Phe21 is the residue to notice first on this target. It sits on a helix with its aromatic ring available to a partner, and in the starting model five binder residues touch it: Met19, Ala22, Leu23, Tyr53 and Phe57. Around it lie more greasy target residues, among them Leu18, Pro19, Val22, Met25, Ala26, Ile30, Ala59 and Pro60, with two positive charges, Lys28 and Arg64, nearby.

The target is the light-independent protochlorophyllide reductase subunit B-like C-terminal domain-containing protein from Bacillales; the sequence shown may be one domain of it.

Target sequence: MKWQDESAQLLDELMKPLPVFVRPMAKKSIKSKVEQVAQQAGAEEVNKDHVVRGYIMAAPDKSRAVTALEANQIDLSPYADLLK

The binder is a 67-residue minibinder whose three helices all contribute contacts.

Starting binder sequence: QKKKKKKKKKKEEEEEEEMEEALETLDEGTAIFAKGFVIRGMEEEGDDNLKKYLPVFEKHLRKLKKN

Modelled complex:
Amino acid sequence: MKWQDESAQLLDELMKPLPVFVRPMAKKSIKSKVEQVAQQAGAEEVNKDHVVRGYIMAAPDKSRAVTALEANQIDLSPYADLLK
Amino acid sequence: QKKKKKKKKKKEEEEEEEMEEALETLDEGTAIFAKGFVIRGMEEEGDDNLKKYLPVFEKHLRKLKKN
Repeated sequence: MKWQDESAQLLDELMKPLPVFVRPMAKKSIKSKVEQVAQQAGAEEVNKDHVVRGYIMAAPDKSRAVTALEANQIDLSPYADLLK
Repeated sequence: QKKKKKKKKKKEEEEEEEMEEALETLDEGTAIFAKGFVIRGMEEEGDDNLKKYLPVFEKHLRKLKKN
């Protein structure tokens, strides 16, 4: 499935707090959820909204996921239901 | 074969040292978060190879809690 450049960049930015040896497995897990979200939305390409949603779904800790997204200047107000 | 076993053990020790270096500056919260992705990878992907990373995290977290 195709990813917009901005979406791929956001995913890579979200990996930076993680140890380098964790990044491949975290990226794989997040990517799987992101592509699920995009497919369920009927999208042809992954956008940043899909990345944010998939990241929140894949994250083992919602609070930490919020911190990482806010550090990347993502407005989380549209995702309040996922963060409950 | 002893050579094969010894060579594989040395590779695993070098990988463990590299992982410990990568964790050296990581705070407790970030280490737990990263460990969570490893655990999820094992559970969701069924990849038992990932379990080798867990002792490295446990060692690091124990070091941080020693204070």

Every structure and every outcome below comes from a computational model; the effects are likely, but nobody has verified them at the bench. Each step applies its substitutions to the current lead, which at first is the starting design. In the notation, p.Phe37Ile means that binder residue Phe37 becomes Ile.

Tell me whether p.Phe37Ile/p.Leu50Val leaves the binder binding the target better or worse than the current lead. Worse, by prediction, so the lead stays. Phe37, on helix 2, covers the target's Leu18, Ala26, Ile30, Ala59 and Pro60; Ile37 keeps only Ala26 and Ile30. On helix 3, Leu50 touches the target's Met25, and Val50 loses it. Both new side chains are smaller, which probably leaves greasy surface uncovered.

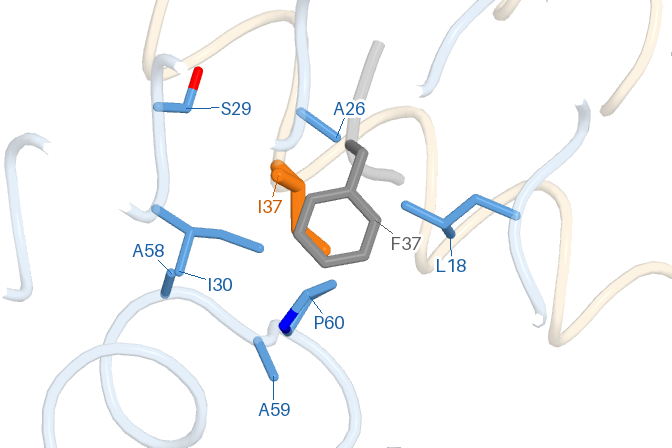
Close-up of p.Phe37Ile, with the old side chain in gray, the new one in orange and target residues, including Leu18, Ala26, Ile30, Ala59 and Pro60, in blue. In every panel, a dashed line is a polar contact in that particular model; a bond that most other predictions lack is treated as absent in the text.

How would p.Ala34Ile/p.Leu50Tyr change the binder's engagement with the target? It is predicted to weaken it greatly, and the lead is kept. Ala34, on helix 2, rests against the target's Pro19 and Val22, while Leu50 meets Met25. With both substitutions in place, the model finds no binding arrangement it trusts, so there are no new contacts to read. Both replacements are larger, and crowding is a reasonable suspicion.

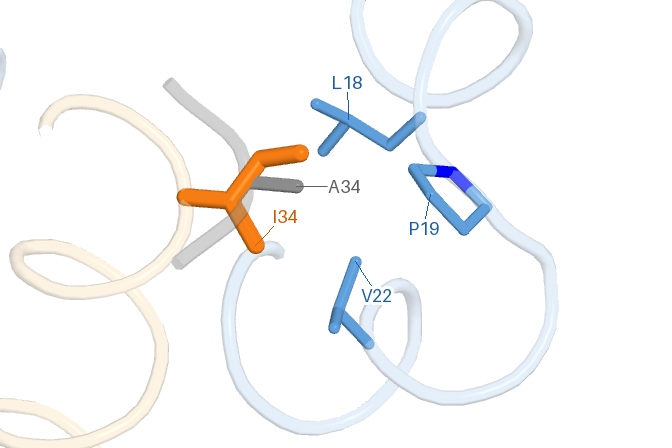
Close-up of p.Ala34Ile beside the target's Leu18, Pro19 and Val22.

True or false: p.Gly29Gln/p.Ala34Leu strengthens binding to the target. False; predicted binding gets much weaker, and the lead is unchanged. Gly29, at the start of helix 2, has only a marginal contact with the target's Arg64. Ala34 again starts out against Pro19 and Val22. The modelled complex loses its reliable placement, and the added bulk at both positions may be why, though the pair can't be separated.

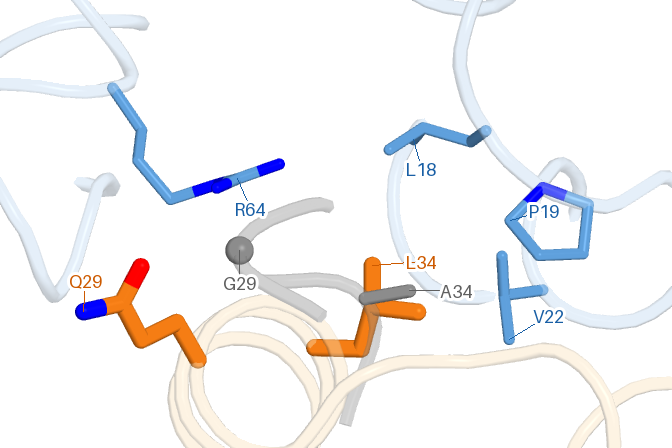
Close-up of p.Gly29Gln/p.Ala34Leu, with the target's Leu18, Pro19, Val22 and Arg64.

Would you please tell me where the p.Ala34Ser/p.Arg40Gln variant stands relative to the current lead in terms of binding the target? Level with it, by prediction; the lead is not replaced. Ser34 still touches the target's Pro19 and Val22. Arg40, on helix 2, uses its side chain to hydrogen-bond the backbone of the target's Met57, Ala58 and Ala59; Gln40 keeps the bond to Ala58 and adds one to Ser29. The likely reason for the tie is that serine is still small and glutamine can still hydrogen-bond.

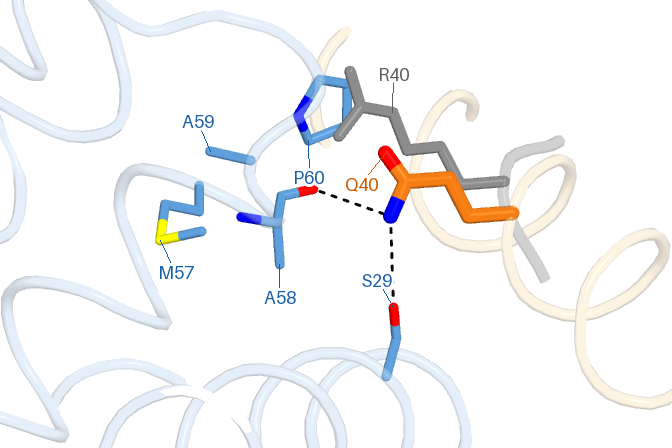
Close-up of p.Arg40Gln near the target's Ser29, Met57, Ala58, Ala59 and Pro60.

Explain whether the p.Leu23Tyr/p.Arg40Gln variant gains or loses affinity for the target compared with the current lead. It loses a great deal of predicted affinity, and the lead stands. Leu23, on helix 1, packs against the target's Pro19 and Phe21, and Arg40 holds the backbone bonds just described. Here the model can't place the binder with confidence. Since p.Arg40Gln also appears in the level pair above, suspicion falls on the larger, more polar Tyr23, although no variant tests it alone.

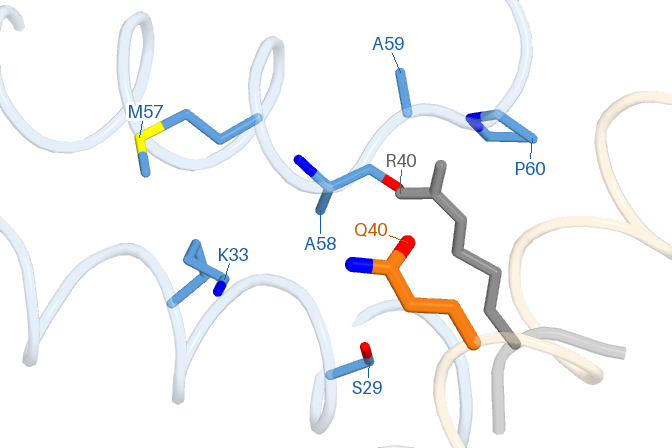
Close-up of p.Arg40Gln, here paired with p.Leu23Tyr, near the target's Ser29, Lys33, Met57, Ala58 and Ala59.

Tell me whether p.Arg40Tyr/p.Phe57Tyr leaves the binder binding the target better or worse than the current lead. Much worse, the model predicts, and the lead remains. Arg40 bonds to the target's backbone at residues 57 to 59, while Phe57, on helix 3, lies against the target's Phe21 and Val22. No dependable pose survives. One plausible cost is the hydroxyl that Tyr57 brings to a greasy contact, but the two substitutions arrive together.

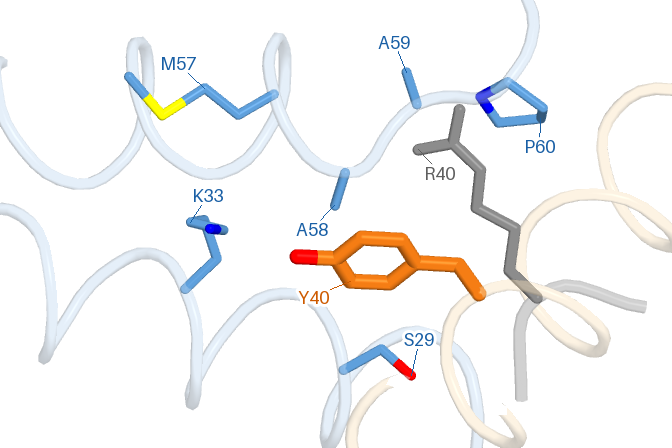
Close-up of p.Arg40Tyr near the target's Ser29, Lys33, Met57, Ala58 and Ala59.

How would p.Leu26Ile/p.Asp27Ala change the binder's engagement with the target? It is expected to weaken it, so the lead carries on. Both residues sit in the loop between helices 1 and 2. Leu26 packs on the target's Pro19, whereas Ile26 only grazes Pro17 and Pro19. Asp27 forms a salt bridge with the target's Arg64, and Ala27 makes no lasting contact. The binder's Phe33 picks up Ala65, which evidently doesn't compensate. Losing a charge pair probably contributes.

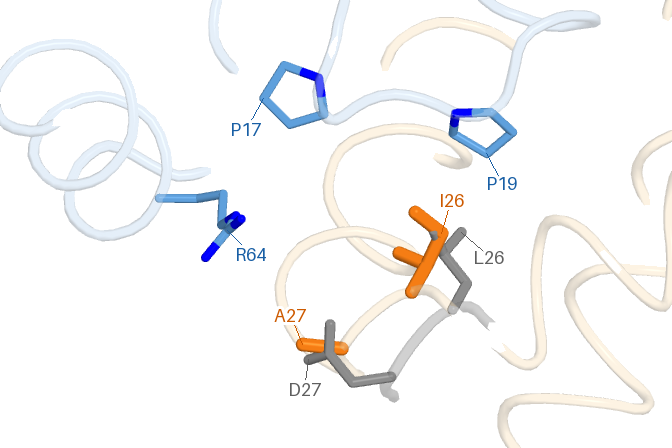
Close-up of p.Leu26Ile/p.Asp27Ala, with the target's Pro17, Pro19 and Arg64.

True or false: p.Phe33Trp/p.Glu45Leu strengthens binding to the target. False; binding is predicted to be far weaker, and the lead holds. Phe33, on helix 2, touches the target's Leu18, Ala59, Pro60, Asp61 and Arg64. Glu45, further along that helix, lies against Lys28. The changed binder has no trustworthy modelled position. Replacing Glu45 removes a negative charge beside a positive one, a likely but unisolated part of the loss.

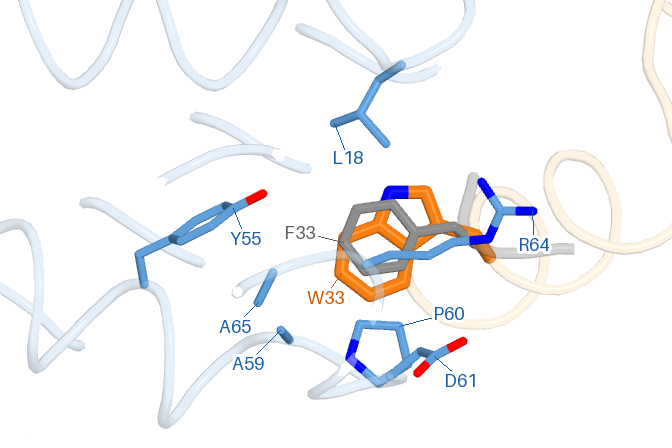
Close-up of p.Phe33Trp among the target's Leu18, Ala59, Pro60, Asp61 and Arg64.

Would you please tell me where the p.Phe37Trp/p.Gly41Ala variant stands relative to the current lead in terms of binding the target? Ahead of it, by prediction, so this variant becomes the current lead. Trp37 keeps all of Phe37's contacts and adds the target's Tyr55 and Ala58. Ala41, one helix turn along, gains contact with Met25, which Gly41 lacks. There are losses too: Asp27's salt bridge with Arg64 disappears, although the backbone of the binder's Gly29 now hydrogen-bonds that arginine. Wider greasy coverage is the likely benefit, shared between two substitutions.

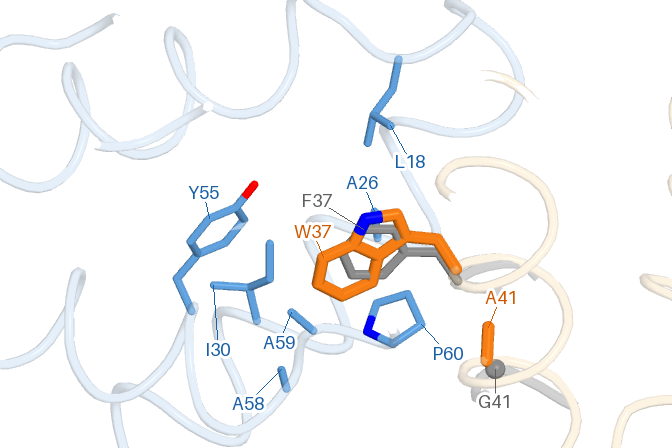
Close-up of p.Phe37Trp/p.Gly41Ala, with the target's Leu18, Ala26, Ile30, Tyr55, Ala58, Ala59 and Pro60.

Explain whether the p.Phe33Tyr/p.Arg40Phe variant gains or loses affinity for the target compared with the current lead. It loses predicted affinity, and the lead stays put. Tyr33 keeps Phe33's present contacts with the target's Pro60, Asp61 and Arg64. Phe40 gives up Arg40's hydrogen bonds to the backbone of Ala58 and Ala59, packing instead on Ser29, Ile30, Lys33 and Ala58. Those lost bonds are a plausible cause, since phenylalanine's side chain can't form them.

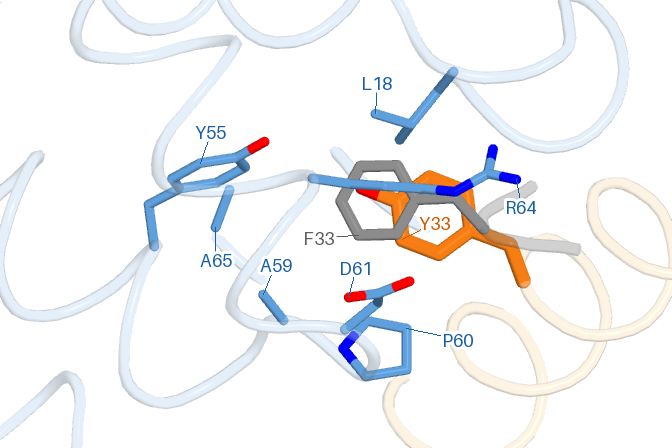
Close-up of p.Phe33Tyr near the target's Pro60, Asp61, Arg64 and Ala65.

Tell me whether p.Phe33Leu/p.Ala34Gly leaves the binder binding the target better or worse than the current lead. Far worse, according to the prediction, and the lead is retained. Leu33 touches the target's Leu18 and Arg64 but lets go of Pro60 and Asp61. Gly34 makes only faint contact with Pro19 and Val22, where Ala34 packs firmly on Pro19. Both side chains shrink, so thinner packing is the simplest reading.

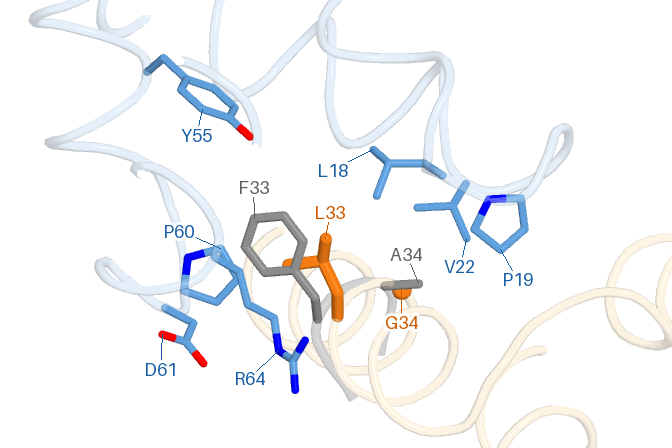
Close-up of p.Phe33Leu/p.Ala34Gly, with the target's Leu18, Pro19, Val22, Pro60, Asp61 and Arg64.

How would p.Thr30Glu/p.Lys65Arg change the binder's engagement with the target? It is predicted to strengthen it, and this variant is the new current lead. Thr30, early in helix 2, brushes the target's Pro17 and Arg64; Glu30 brushes only Arg64. Residue 65, on helix 3, has no steady target contact before or after. The contacts explain little here, though a negative charge near Arg64 may help.

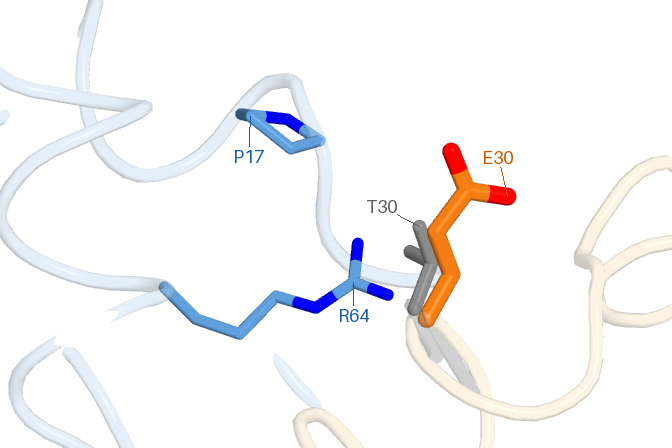
Close-up of p.Thr30Glu beside the target's Pro17 and Arg64.

True or false: p.Glu30Pro/p.Glu45Leu strengthens binding to the target. False; predicted binding drops sharply, and the lead survives. Glu30 is lightly placed by the target's Arg64, and Glu45 now forms a salt bridge with Lys28. Neither replacement carries a charge, and proline fits poorly within most helices. The model loses confidence in the whole arrangement, so the shares of blame stay unknown.

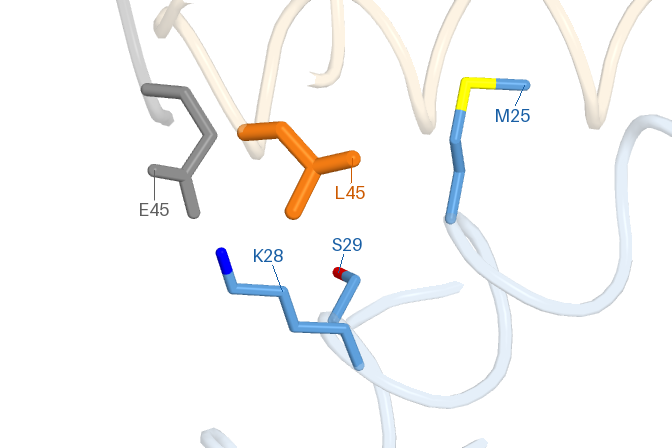
Close-up of p.Glu45Leu near the target's Met25, Lys28 and Ser29.

Would you please tell me where the p.Tyr53Ala/p.Phe57Val variant stands relative to the current lead in terms of binding the target? Far behind it, by prediction; the lead doesn't change. On helix 3, Tyr53 spans the target's Phe21 and Met25, and Phe57 spans Phe21 and Val22. Ala53 and Val57 each keep Phe21 alone. Removing two aromatic rings at once probably strips away much of the packing around Phe21.

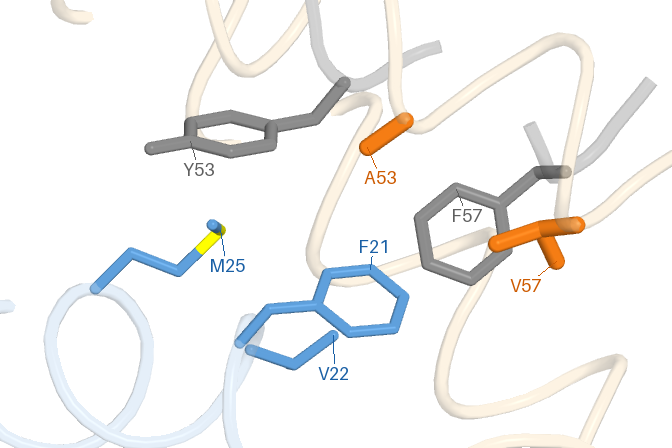
Close-up of p.Tyr53Ala/p.Phe57Val, with the target's Phe21, Val22 and Met25.

Explain whether the p.Leu26Gln/p.Tyr53His variant gains or loses affinity for the target compared with the current lead. Neither; predicted affinity is about equal, and the lead is kept. Gln26 still packs on the target's Pro19, and its side chain adds a hydrogen bond to the backbone of Pro17. His53 still touches Phe21 and Met25, perhaps because it too is aromatic. Elsewhere, the binder's Phe57 loses Val22.

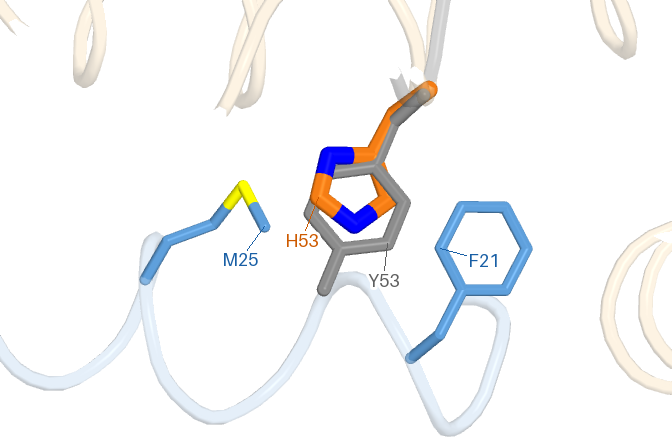
Close-up of p.Tyr53His near the target's Phe21 and Met25.

Tell me whether p.Leu23Trp/p.Gly36Phe leaves the binder binding the target better or worse than the current lead. Much worse, on the model's reckoning, so the lead remains. Leu23 packs on the target's Pro19 and Phe21, and Gly36, on helix 2, makes slight contact with Pro60. After the substitutions, no placement is convincing. Two large rings replace smaller groups, and lack of room is the likeliest explanation.

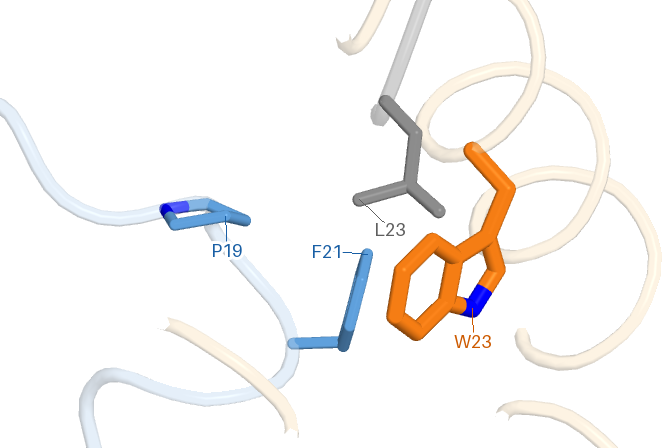
Close-up of p.Leu23Trp beside the target's Pro19 and Phe21.

How would p.Glu30Asp/p.Ala41Lys change the binder's engagement with the target? The prediction is a severe weakening, and the lead stays. Asp30 actually forms a salt bridge with the target's Arg64, which Glu30 only brushes. Lys41 still touches Met25 as Ala41 does, but brings a positive charge close to the target's Lys28. That repulsion is the more likely culprit, though the pair isn't split.

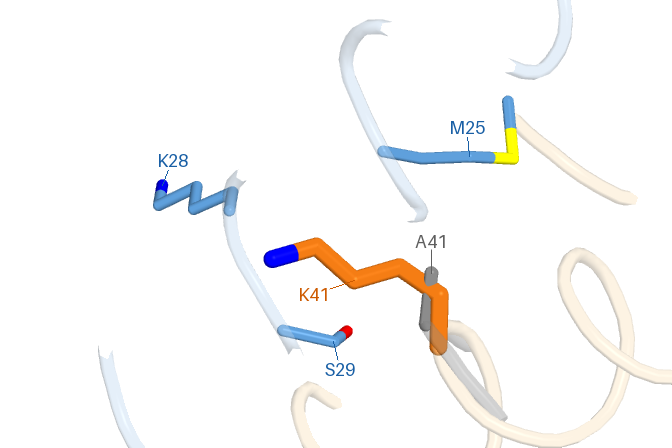
Close-up of p.Ala41Lys near the target's Met25, Lys28 and Ser29.

True or false: p.Ala22Gln/p.Asn67Gln strengthens binding to the target. True, binding is predicted to improve, and this variant takes over as the current lead. Ala22, on helix 1, packs on the target's Phe21. Gln22 packs on Val20 and Phe21, and its side chain hydrogen-bonds the backbone of both. Residue 67, at the chain's end, has no steady target contact in either version. The new polar reach of Gln22 is the probable source of the gain.

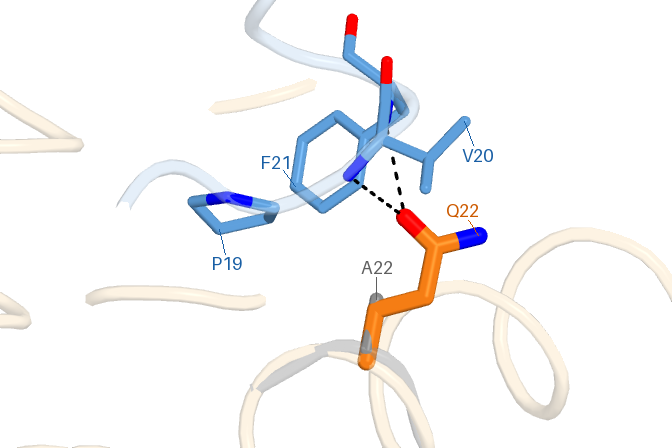
Close-up of p.Ala22Gln beside the target's Pro19, Val20 and Phe21.

That variant is the overall best, and it is predicted to bind far better than the starting design.

Final binder sequence: QKKKKKKKKKKEEEEEEEMEEQLETLDEGEAIFAKGWVIRAMEEEGDDNLKKYLPVFEKHLRKLRKQ

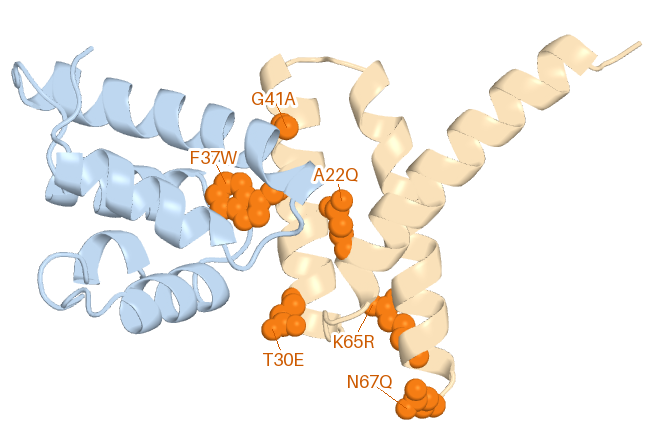
The whole final complex, with the target in pale blue, the binder in pale orange and the side chains that differ from the start as orange spheres.

So what does this target want from a binder? Above all, the predictions favor a greasy cradle for the target's Phe21. Met19, Leu23, Tyr53, Val56 and Phe57 supply it, and Gln22 adds backbone hydrogen bonds. Position 23 seems to prefer leucine over larger rings, and position 53 seems to want an aromatic residue, with histidine tolerated.

On helix 2, a broad aromatic suits position 37, where tryptophan covers the patch from Leu18 to Pro60. Phenylalanine looks the safest choice at 33, since no pair that replaces it does well. Position 34 favors something small, alanine or serine, but not glycine. Position 40 favors a side chain that can hydrogen-bond the target's backbone: arginine, or possibly glutamine.

Charge matters too. The predictions favor keeping Glu45 opposite the target's Lys28, a negative residue at 30 near Arg64, and a small neutral alanine at 41. What to avoid is extra bulk at 34, lost aromatic cover around Phe21, and positive charge beside Lys28. Most of these lessons come from paired substitutions, so each is a lead to test singly, not a settled rule.